The target is the small subunit of exodeoxyribonuclease 7 from a Clostridiales bacterium, part of a bacterial enzyme that degrades single-stranded DNA. The sequence used here may be only one domain of it.

Target sequence: MAEKRKKEPEKMTFEEASARLEEIVNTLETGAEPLDKMLALYEEGTALLRRANALLSDAEARVQKVTPEGETVPFEG

The site lies mainly on two helical stretches. The first runs from Phe14 to Glu29, the second from Tyr42 to Glu60, and a short loop segment, Phe75 to Gly77, sits beside them. Phe14, Leu21, Val25, Leu28 and Leu49 give the site a greasy character, while Glu22, Glu29 and Glu60 bring negative charge and Asn26 and Asn53 offer polar groups. A binder therefore has to satisfy two kinds of chemistry at once.

The binder is a nanobody, a single antibody domain that reaches its target mostly through three loops, CDR1, CDR2 and CDR3. Its residues are numbered sequentially along the chain shown.

Starting nanobody: QVQLVESGGGLVQAGDSLRLSCAASGRTSSLKTVAWFRQAPGKEREFVAAILLLFGQTYYADSVRGRFTISKDNAKNTVNLRMNSLKSEDTAIYYCAAANRVVLDPHTLEGKIDYWGQGTQVTVSS

Everything below is computed, not measured: the structures are models, and each effect comes from comparing how favorably a structure prediction model rates the interfaces. The starting nanobody is the first baseline. Each design changes the current baseline, and replaces it only if its predicted binding is stronger.

The first design carries three substitutions: Ser29 to Asn in CDR1, Phe55 to Asn in CDR2 and Val102 to Pro in CDR3. In the baseline, Ser29 makes only slight contact with the target's Glu29. Phe55 sits against the target's Leu21, Val25, Tyr42, Gly45 and Leu49. Val102 packs on the target's Leu21, Glu22 and Val25, and its backbone hydrogen-bonds to Glu22. Together the substitutions are predicted to diminish binding greatly, so the baseline stands. The model finds no reliable placement for the new side chains. A likely factor is Asn55, which puts a polar group where a large aromatic ring met mostly nonpolar neighbors, though the three changes cannot be separated.

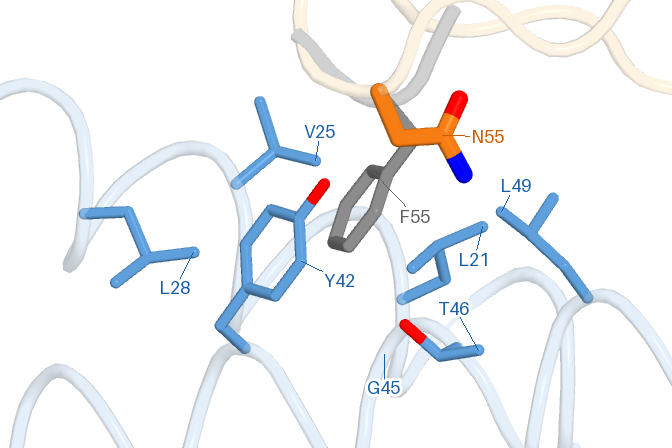
Phe55 to Asn, with the old side chain in gray, the new one in orange and the target's residues, including Leu21, Val25, Tyr42 and Leu49, in blue; the variant is laid onto the earlier design's pose. Dashes in these pictures mark polar contacts in a single prediction; the text follows the consensus of the predictions, so the two can differ.

The next design combines Leu52 to Ile and Gln57 to Arg, both in CDR2, with Val102 to Ser in CDR3. Leu52 only grazes the target's Leu49. Gln57 packs on that same leucine and hydrogen-bonds to the target's Asn53, while Val102 holds the contacts just described. The combination is predicted to be strongly deleterious, and the baseline is unchanged. No new contacts can be read with confidence. Ser102 is smaller and more polar than valine, so it probably covers the target's Leu21 and Val25 less well, but the other two substitutions may share the blame.

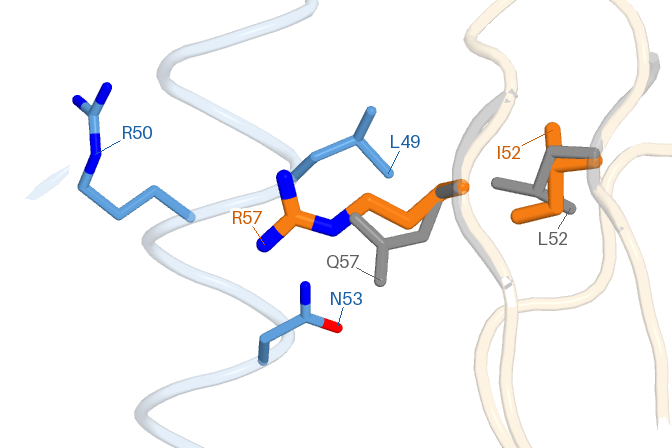
Gln57 to Arg and Leu52 to Ile, laid onto the earlier design's pose, near the target's Leu49, Arg50 and Asn53.

Now consider Leu31 to Glu and Lys32 to Gln in CDR1, together with Val102 to Leu in CDR3. Leu31 lightly touches the target's Glu29. Lys32 packs on the target's Val25 and forms a salt bridge with Glu29. Val102 is again the residue that packs on Leu21, Glu22 and Val25. The modelled interaction gets weaker, and the baseline is kept. Glu31 makes no steady contact with the target, Gln32 keeps Val25 but loses the salt bridge, and Leu102 keeps Leu21 and Val25 but loses both its packing and its backbone hydrogen bond at Glu22. Elsewhere, the binder's Asp105 comes away from the target's Phe14. Losing the positive charge opposite Glu29 is a plausible contributor, though not an isolated one.

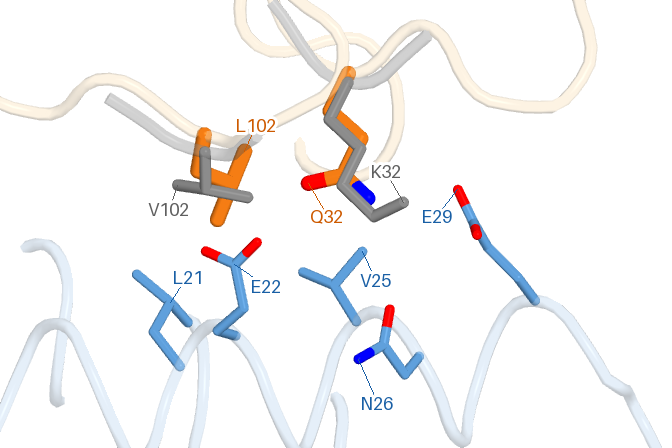
Val102 to Leu and Lys32 to Gln, with the target's Leu21, Glu22, Val25, Asn26 and Glu29.

A single substitution follows: Lys32 to Leu in CDR1. As before, the lysine packs on the target's Val25 and pairs its charge with Glu29. This one change is predicted to diminish binding greatly, and the baseline does not move. The model no longer gives a trustworthy placement. Leucine could still suit Val25, but it has no charge to offer Glu29, which is probably what costs the design. Because nothing else changes, the predicted loss belongs to this position.

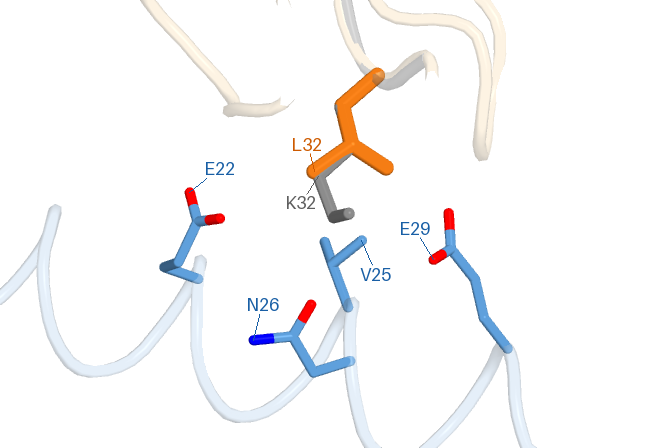
Lys32 to Leu, laid onto the earlier design's pose, near the target's Glu22, Val25, Asn26 and Glu29.

Another single substitution is Thr33 to Met, also in CDR1. Thr33 has no steady contact with the target. The substitution is predicted to be beneficial, and this design becomes the baseline. Met33 does not contact the target either, so any benefit must be indirect. Around it, Leu52 now packs on the target's Leu49, Phe55 adds Leu28, and the side chain of His107 hydrogen-bonds to the backbone of the target's Pro74. In exchange, Tyr59 loses a hydrogen bond to Asn53, and Val102 loses its backbone hydrogen bond to Glu22. Perhaps the bulkier methionine shifts the loops slightly, but the contacts do not prove it.

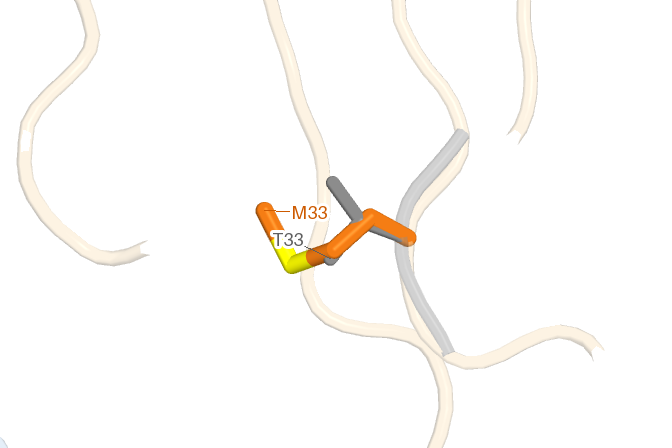
Thr33 to Met, where no target residue is close enough to be drawn.

On this baseline, the next design changes two CDR2 residues, Leu52 to Phe and Phe55 to Pro. Leu52 packs on the target's Leu49, and Phe55 spans Leu21, Val25, Leu28, Tyr42, Gly45 and Leu49. The pair is expected to hurt binding badly, leaving the baseline in place. The interface is not modelled with any certainty. Proline lacks the broad aromatic ring that covered so many target residues, which may explain much of the loss, although Phe52 changes at the same time.

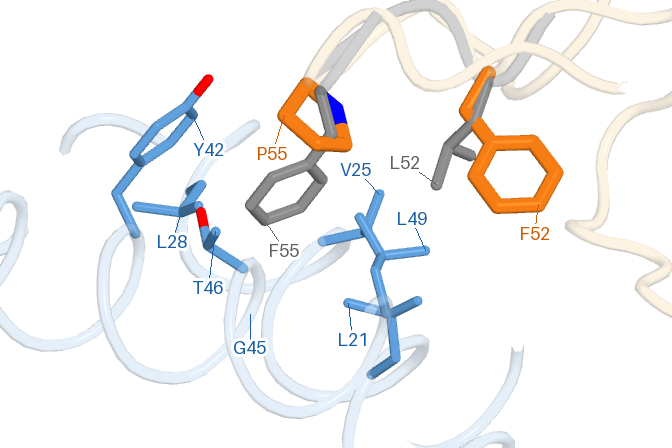
Phe55 to Pro and Leu52 to Phe, laid onto the earlier design's pose, near the target's Leu21, Val25, Leu28, Tyr42 and Leu49.

The following design takes Leu52 to Val in CDR2, and Asp105 to Tyr and Pro106 to Met in CDR3. Leu52 packs on the target's Leu49, Asp105 on Phe14 and Leu56, and Pro106 on Phe75. The set is predicted to be deleterious, and the baseline carries on. Tyr105 keeps both of its target contacts, but Val52 and Met106 have no steady ones. Tyr59 regains its hydrogen bond to the target's Asn53 and packs there too, while Val102 lets go of Glu22 and Val25, and His107 of Pro74. The shorter valine may simply not reach Leu49 as well as leucine does.

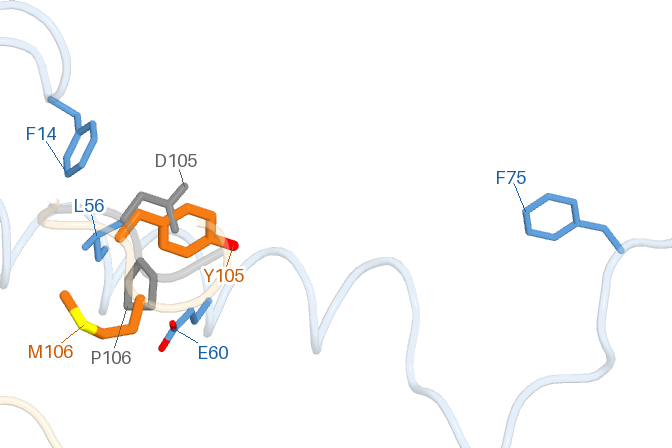
Asp105 to Tyr and Pro106 to Met, near the target's Phe14, Leu56, Glu60 and Phe75.

Next come Lys32 to Ser in CDR1, Phe55 to Met in CDR2 and His107 to Phe in CDR3. Lys32 packs on the target's Val25 and Glu29 and holds the salt bridge to Glu29. Phe55 covers its broad greasy patch, and His107 packs on Pro74 and Phe75 while its side chain hydrogen-bonds to the backbone of Pro74. Binding is predicted to fall sharply, so the baseline survives. The new contacts cannot be trusted. Serine is short and uncharged, so it likely leaves the target's Glu29 unanswered, but three changes are tangled together here.

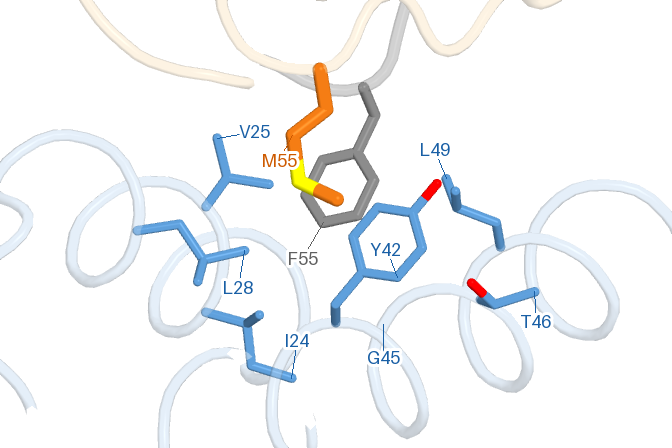
Phe55 to Met, with the target's Ile24, Val25, Leu28, Tyr42 and Leu49.

In another design, Tyr59 becomes Glu in CDR2 and Arg101 becomes Asp in CDR3. Tyr59 is only in light contact with the target's Leu49 and Asn53, whereas Arg101 forms a salt bridge with Glu22. The modelled interaction gets much weaker, and the baseline is retained. The model settles on no dependable arrangement. Asp101 would put a negative charge near the target's own negative Glu22, so attraction probably gives way to repulsion. Glu59 may also contribute.

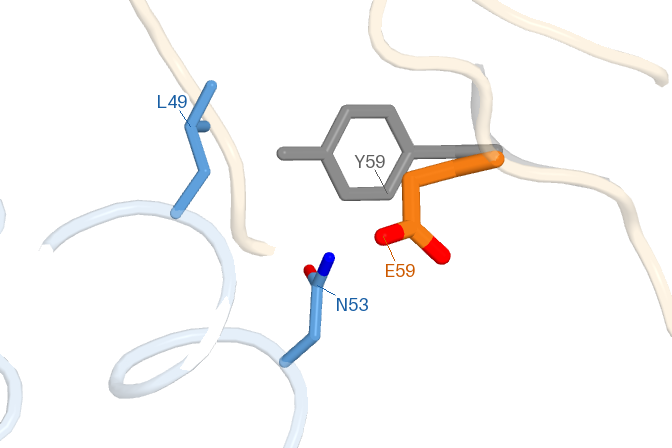
Tyr59 to Glu, laid onto the earlier design's pose, near the target's Leu49 and Asn53.

Two CDR2 leucines change in the next design: Leu52 to Tyr and Leu54 to Ile. Leu52 packs on the target's Leu49, and Leu54 on Val25 and Leu28. The pair is predicted to be severely deleterious, and the baseline holds. Neither new residue has a placement worth interpreting. Tyrosine is larger and more polar than leucine, which may suit the spot by Leu49 poorly. Isoleucine is a much gentler change, yet this design cannot clear it.

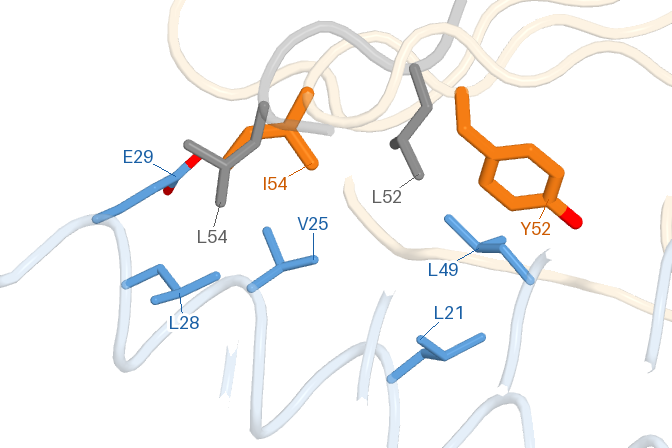
Leu54 to Ile and Leu52 to Tyr, near the target's Leu21, Val25, Leu28, Glu29 and Leu49.

The next pair is Lys32 to Arg in CDR1 and Gln57 to Glu in CDR2. Lys32 packs on the target's Val25 and Glu29 and forms the salt bridge with Glu29, while Gln57 packs on Leu49 and hydrogen-bonds to Asn53. Together they are predicted to boost binding, and the result is the new baseline. Arg32 still packs on Val25 and Glu29, and now hydrogen-bonds to the target's Asn26. Glu57 keeps both contacts of the glutamine. Val102 recovers its backbone hydrogen bond to Glu22, though His107 loses its bond to the backbone of Pro74. Arginine likely helps by keeping a positive charge near Glu29 while also bonding to Asn26, but the share owed to Glu57 is unknown.

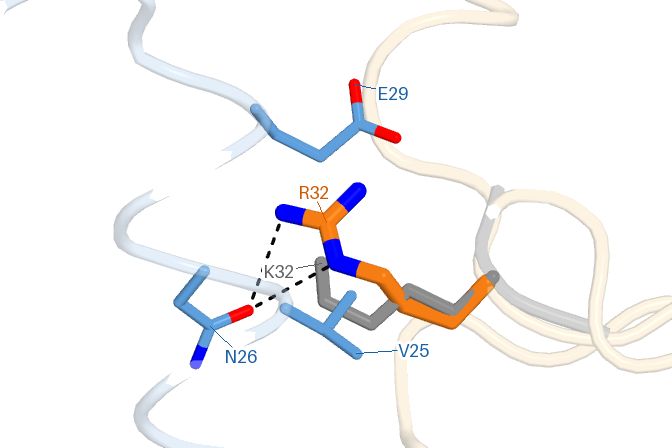
Lys32 to Arg, near the target's Val25, Asn26 and Glu29.

Three substitutions away from the contact surface come next: Gly56 to Glu in CDR2, and Thr108 to Ile and Ile113 to Val in CDR3. None of the three original residues has a steady contact with the target. The set is expected to help binding, and it is carried forward as the baseline. The new residues do not make steady contact either. The one listed change is that Tyr59 now packs on the target's Asn53 as well as hydrogen-bonding to it. That is thin evidence, and the contacts do not say which substitution matters.

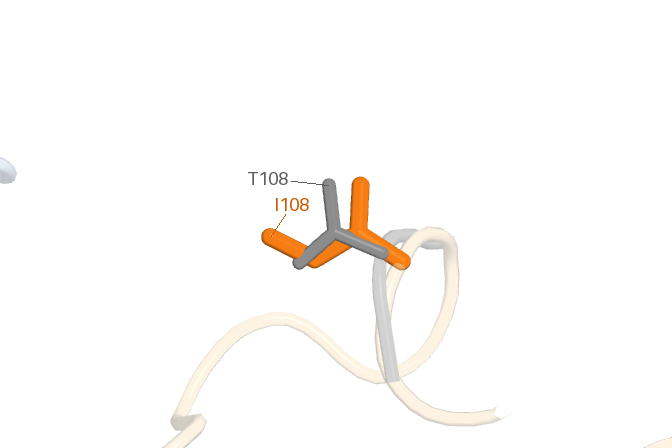
Thr108 to Ile, where no target residue is close enough to be drawn.

Two CDR3 residues change in the design that follows, Arg101 to Leu and Leu104 to Arg. Arg101 packs on the target's Glu22 and forms a salt bridge with it. Leu104 packs on Phe14, Ser18, Leu21 and Leu49. The exchange is predicted to diminish binding greatly, so the baseline remains. No credible set of new contacts emerges. Arg104 would bring a charge into a largely nonpolar patch, a probable penalty, and Leu101 gives up the charge pairing with Glu22.

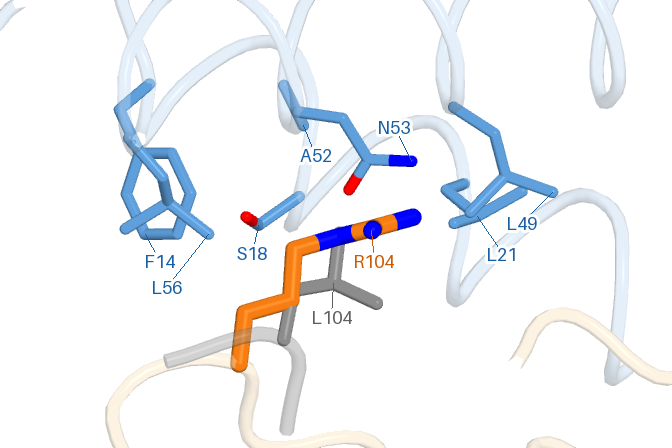
Leu104 to Arg, laid onto the earlier design's pose, near the target's Phe14, Ser18, Leu21, Leu49 and Leu56.

The next design pairs Phe55 to Val in CDR2 with Asn100 to Tyr in CDR3. Phe55 packs on the target's Leu21, Val25, Tyr42, Gly45 and Leu49, while Asn100 just brushes Glu22. A large loss of binding is predicted, and the baseline is not replaced. The modelled pose is too uncertain to read. Valine is nonpolar, so greasiness alone may not be enough here: it is much smaller than phenylalanine and probably fills less of the space. Tyr100 remains a possible partner in the loss.

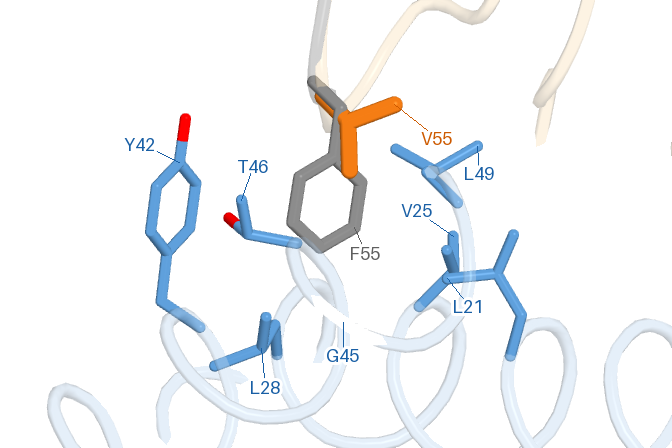
Phe55 to Val, laid onto the earlier design's pose, near the target's Leu21, Val25, Tyr42, Gly45 and Leu49.

Arg32 to Tyr in CDR1 and Asp105 to Arg in CDR3 make up another design. Arg32 hydrogen-bonds to the target's Asn26 and packs on Glu29, and Asp105 packs on Phe14. The two are predicted to be deleterious, and the baseline stays put. Yet the new residues touch plenty: Tyr32 packs on Val25, Asn26 and Glu29 and keeps the hydrogen bond to Asn26, while Arg105 packs on Phe14, Leu56 and Phe75. Meanwhile Leu54 loses Val25 and Leu104 loses Leu21. Tyr32 has no positive charge for Glu29, which may matter more than its added contacts.

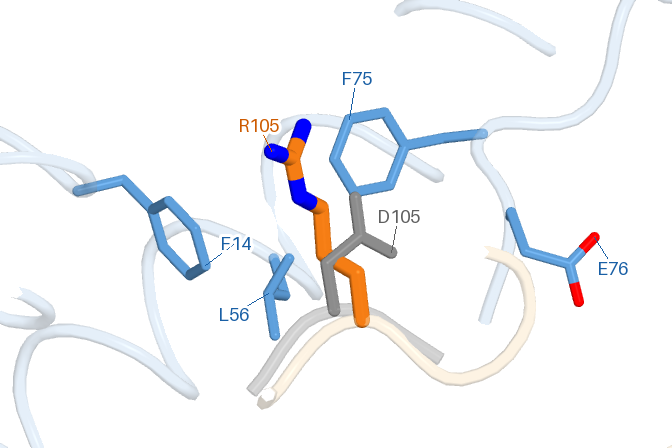
Asp105 to Arg, near the target's Phe14, Leu56, Phe75 and Glu76.

Leu52 to Met and Tyr59 to Asn in CDR2 now join Leu104 to Asp in CDR3. Leu52 packs on the target's Leu49, Tyr59 packs on and hydrogen-bonds to Asn53, and Leu104 covers Phe14, Ser18, Leu21 and Leu49. The modelled interaction weakens drastically, and the baseline persists. The model cannot place the new side chains convincingly. A charged aspartate in Leu104's greasy surroundings is the likeliest problem, but the other two changes are not exonerated.

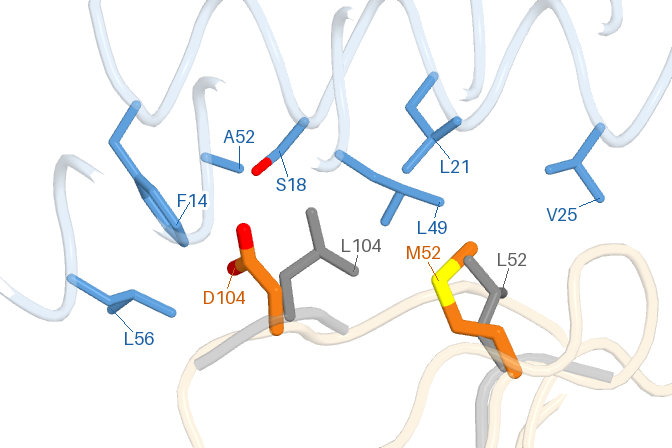
Leu104 to Asp and Leu52 to Met, laid onto the earlier design's pose, near the target's Phe14, Leu21, Val25, Leu49 and Leu56.

One more design changes Leu54 to Gln and Glu57 to Ser in CDR2, and Val102 to Ile in CDR3. Leu54 packs on the target's Val25 and Leu28. Glu57 packs on Leu49 and hydrogen-bonds to Asn53, and Val102 has its packing and backbone hydrogen bond at Glu22. The trio is predicted to hurt binding severely, and the baseline is kept. Gln54 loses Leu28, Ser57 loses the hydrogen bond to Asn53, and Ile102 keeps every contact of the valine. Phe55 gains Leu28, but Arg32 no longer packs on Glu29, nor Arg101 on Glu22. Polar Gln54 is probably a poorer match for the nonpolar target residues, though the lost contacts look modest beside so large a predicted drop.

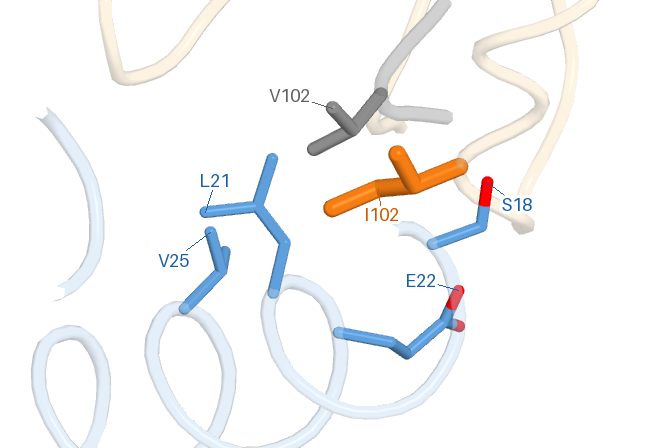
Val102 to Ile, near the target's Ser18, Leu21, Glu22 and Val25.

The overall best is the baseline that remains: the starting nanobody with Lys32 to Arg, Thr33 to Met, Gly56 to Glu, Gln57 to Glu, Thr108 to Ile and Ile113 to Val. Its predicted binding is far stronger than that of the starting nanobody, and its interface is modelled with confidence.

Final nanobody: QVQLVESGGGLVQAGDSLRLSCAASGRTSSLRMVAWFRQAPGKEREFVAAILLLFEETYYADSVRGRFTISKDNAKNTVNLRMNSLKSEDTAIYYCAAANRVVLDPHILEGKVDYWGQGTQVTVSS

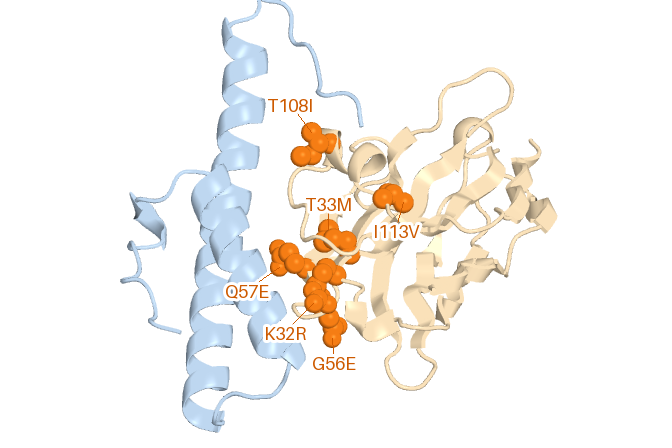
The whole final complex, with the target in pale blue, the binder in pale orange and the side chains that differ from the start as orange spheres.

What does this target want from a binder? The predictions favor a greasy core with well-placed charges around it. At position 55 they favor phenylalanine: Asn, Pro, Met and Val all appear in designs with large predicted losses, though always beside other changes. Leucine is favored at 52, 54 and 104, and valine at 102, with the same caution. Polar or charged residues look especially risky at 104, and even close relatives of the original residues at 52, 54 and 102 have not been shown to be safe.

Around that core, position 32 wants a positive charge near the target's Glu29. The leucine substitution shows this most cleanly, because it was made alone, and arginine is the favored choice. Arg101 should stay positive to pair with the target's Glu22. Tyr59 and Glu57 both serve the target's Asn53, and glutamine at 57 makes the same contacts as glutamate. Asp105 is best left alone for now, since both replacements came in weaker designs despite keeping their contact with Phe14. One feature invites further work: the binder's Asp62 lies close to the target's Glu60, and two like charges are unlikely to help. Finally, Met33 is predicted to help without touching the target, a reminder that residues behind the interface can matter too.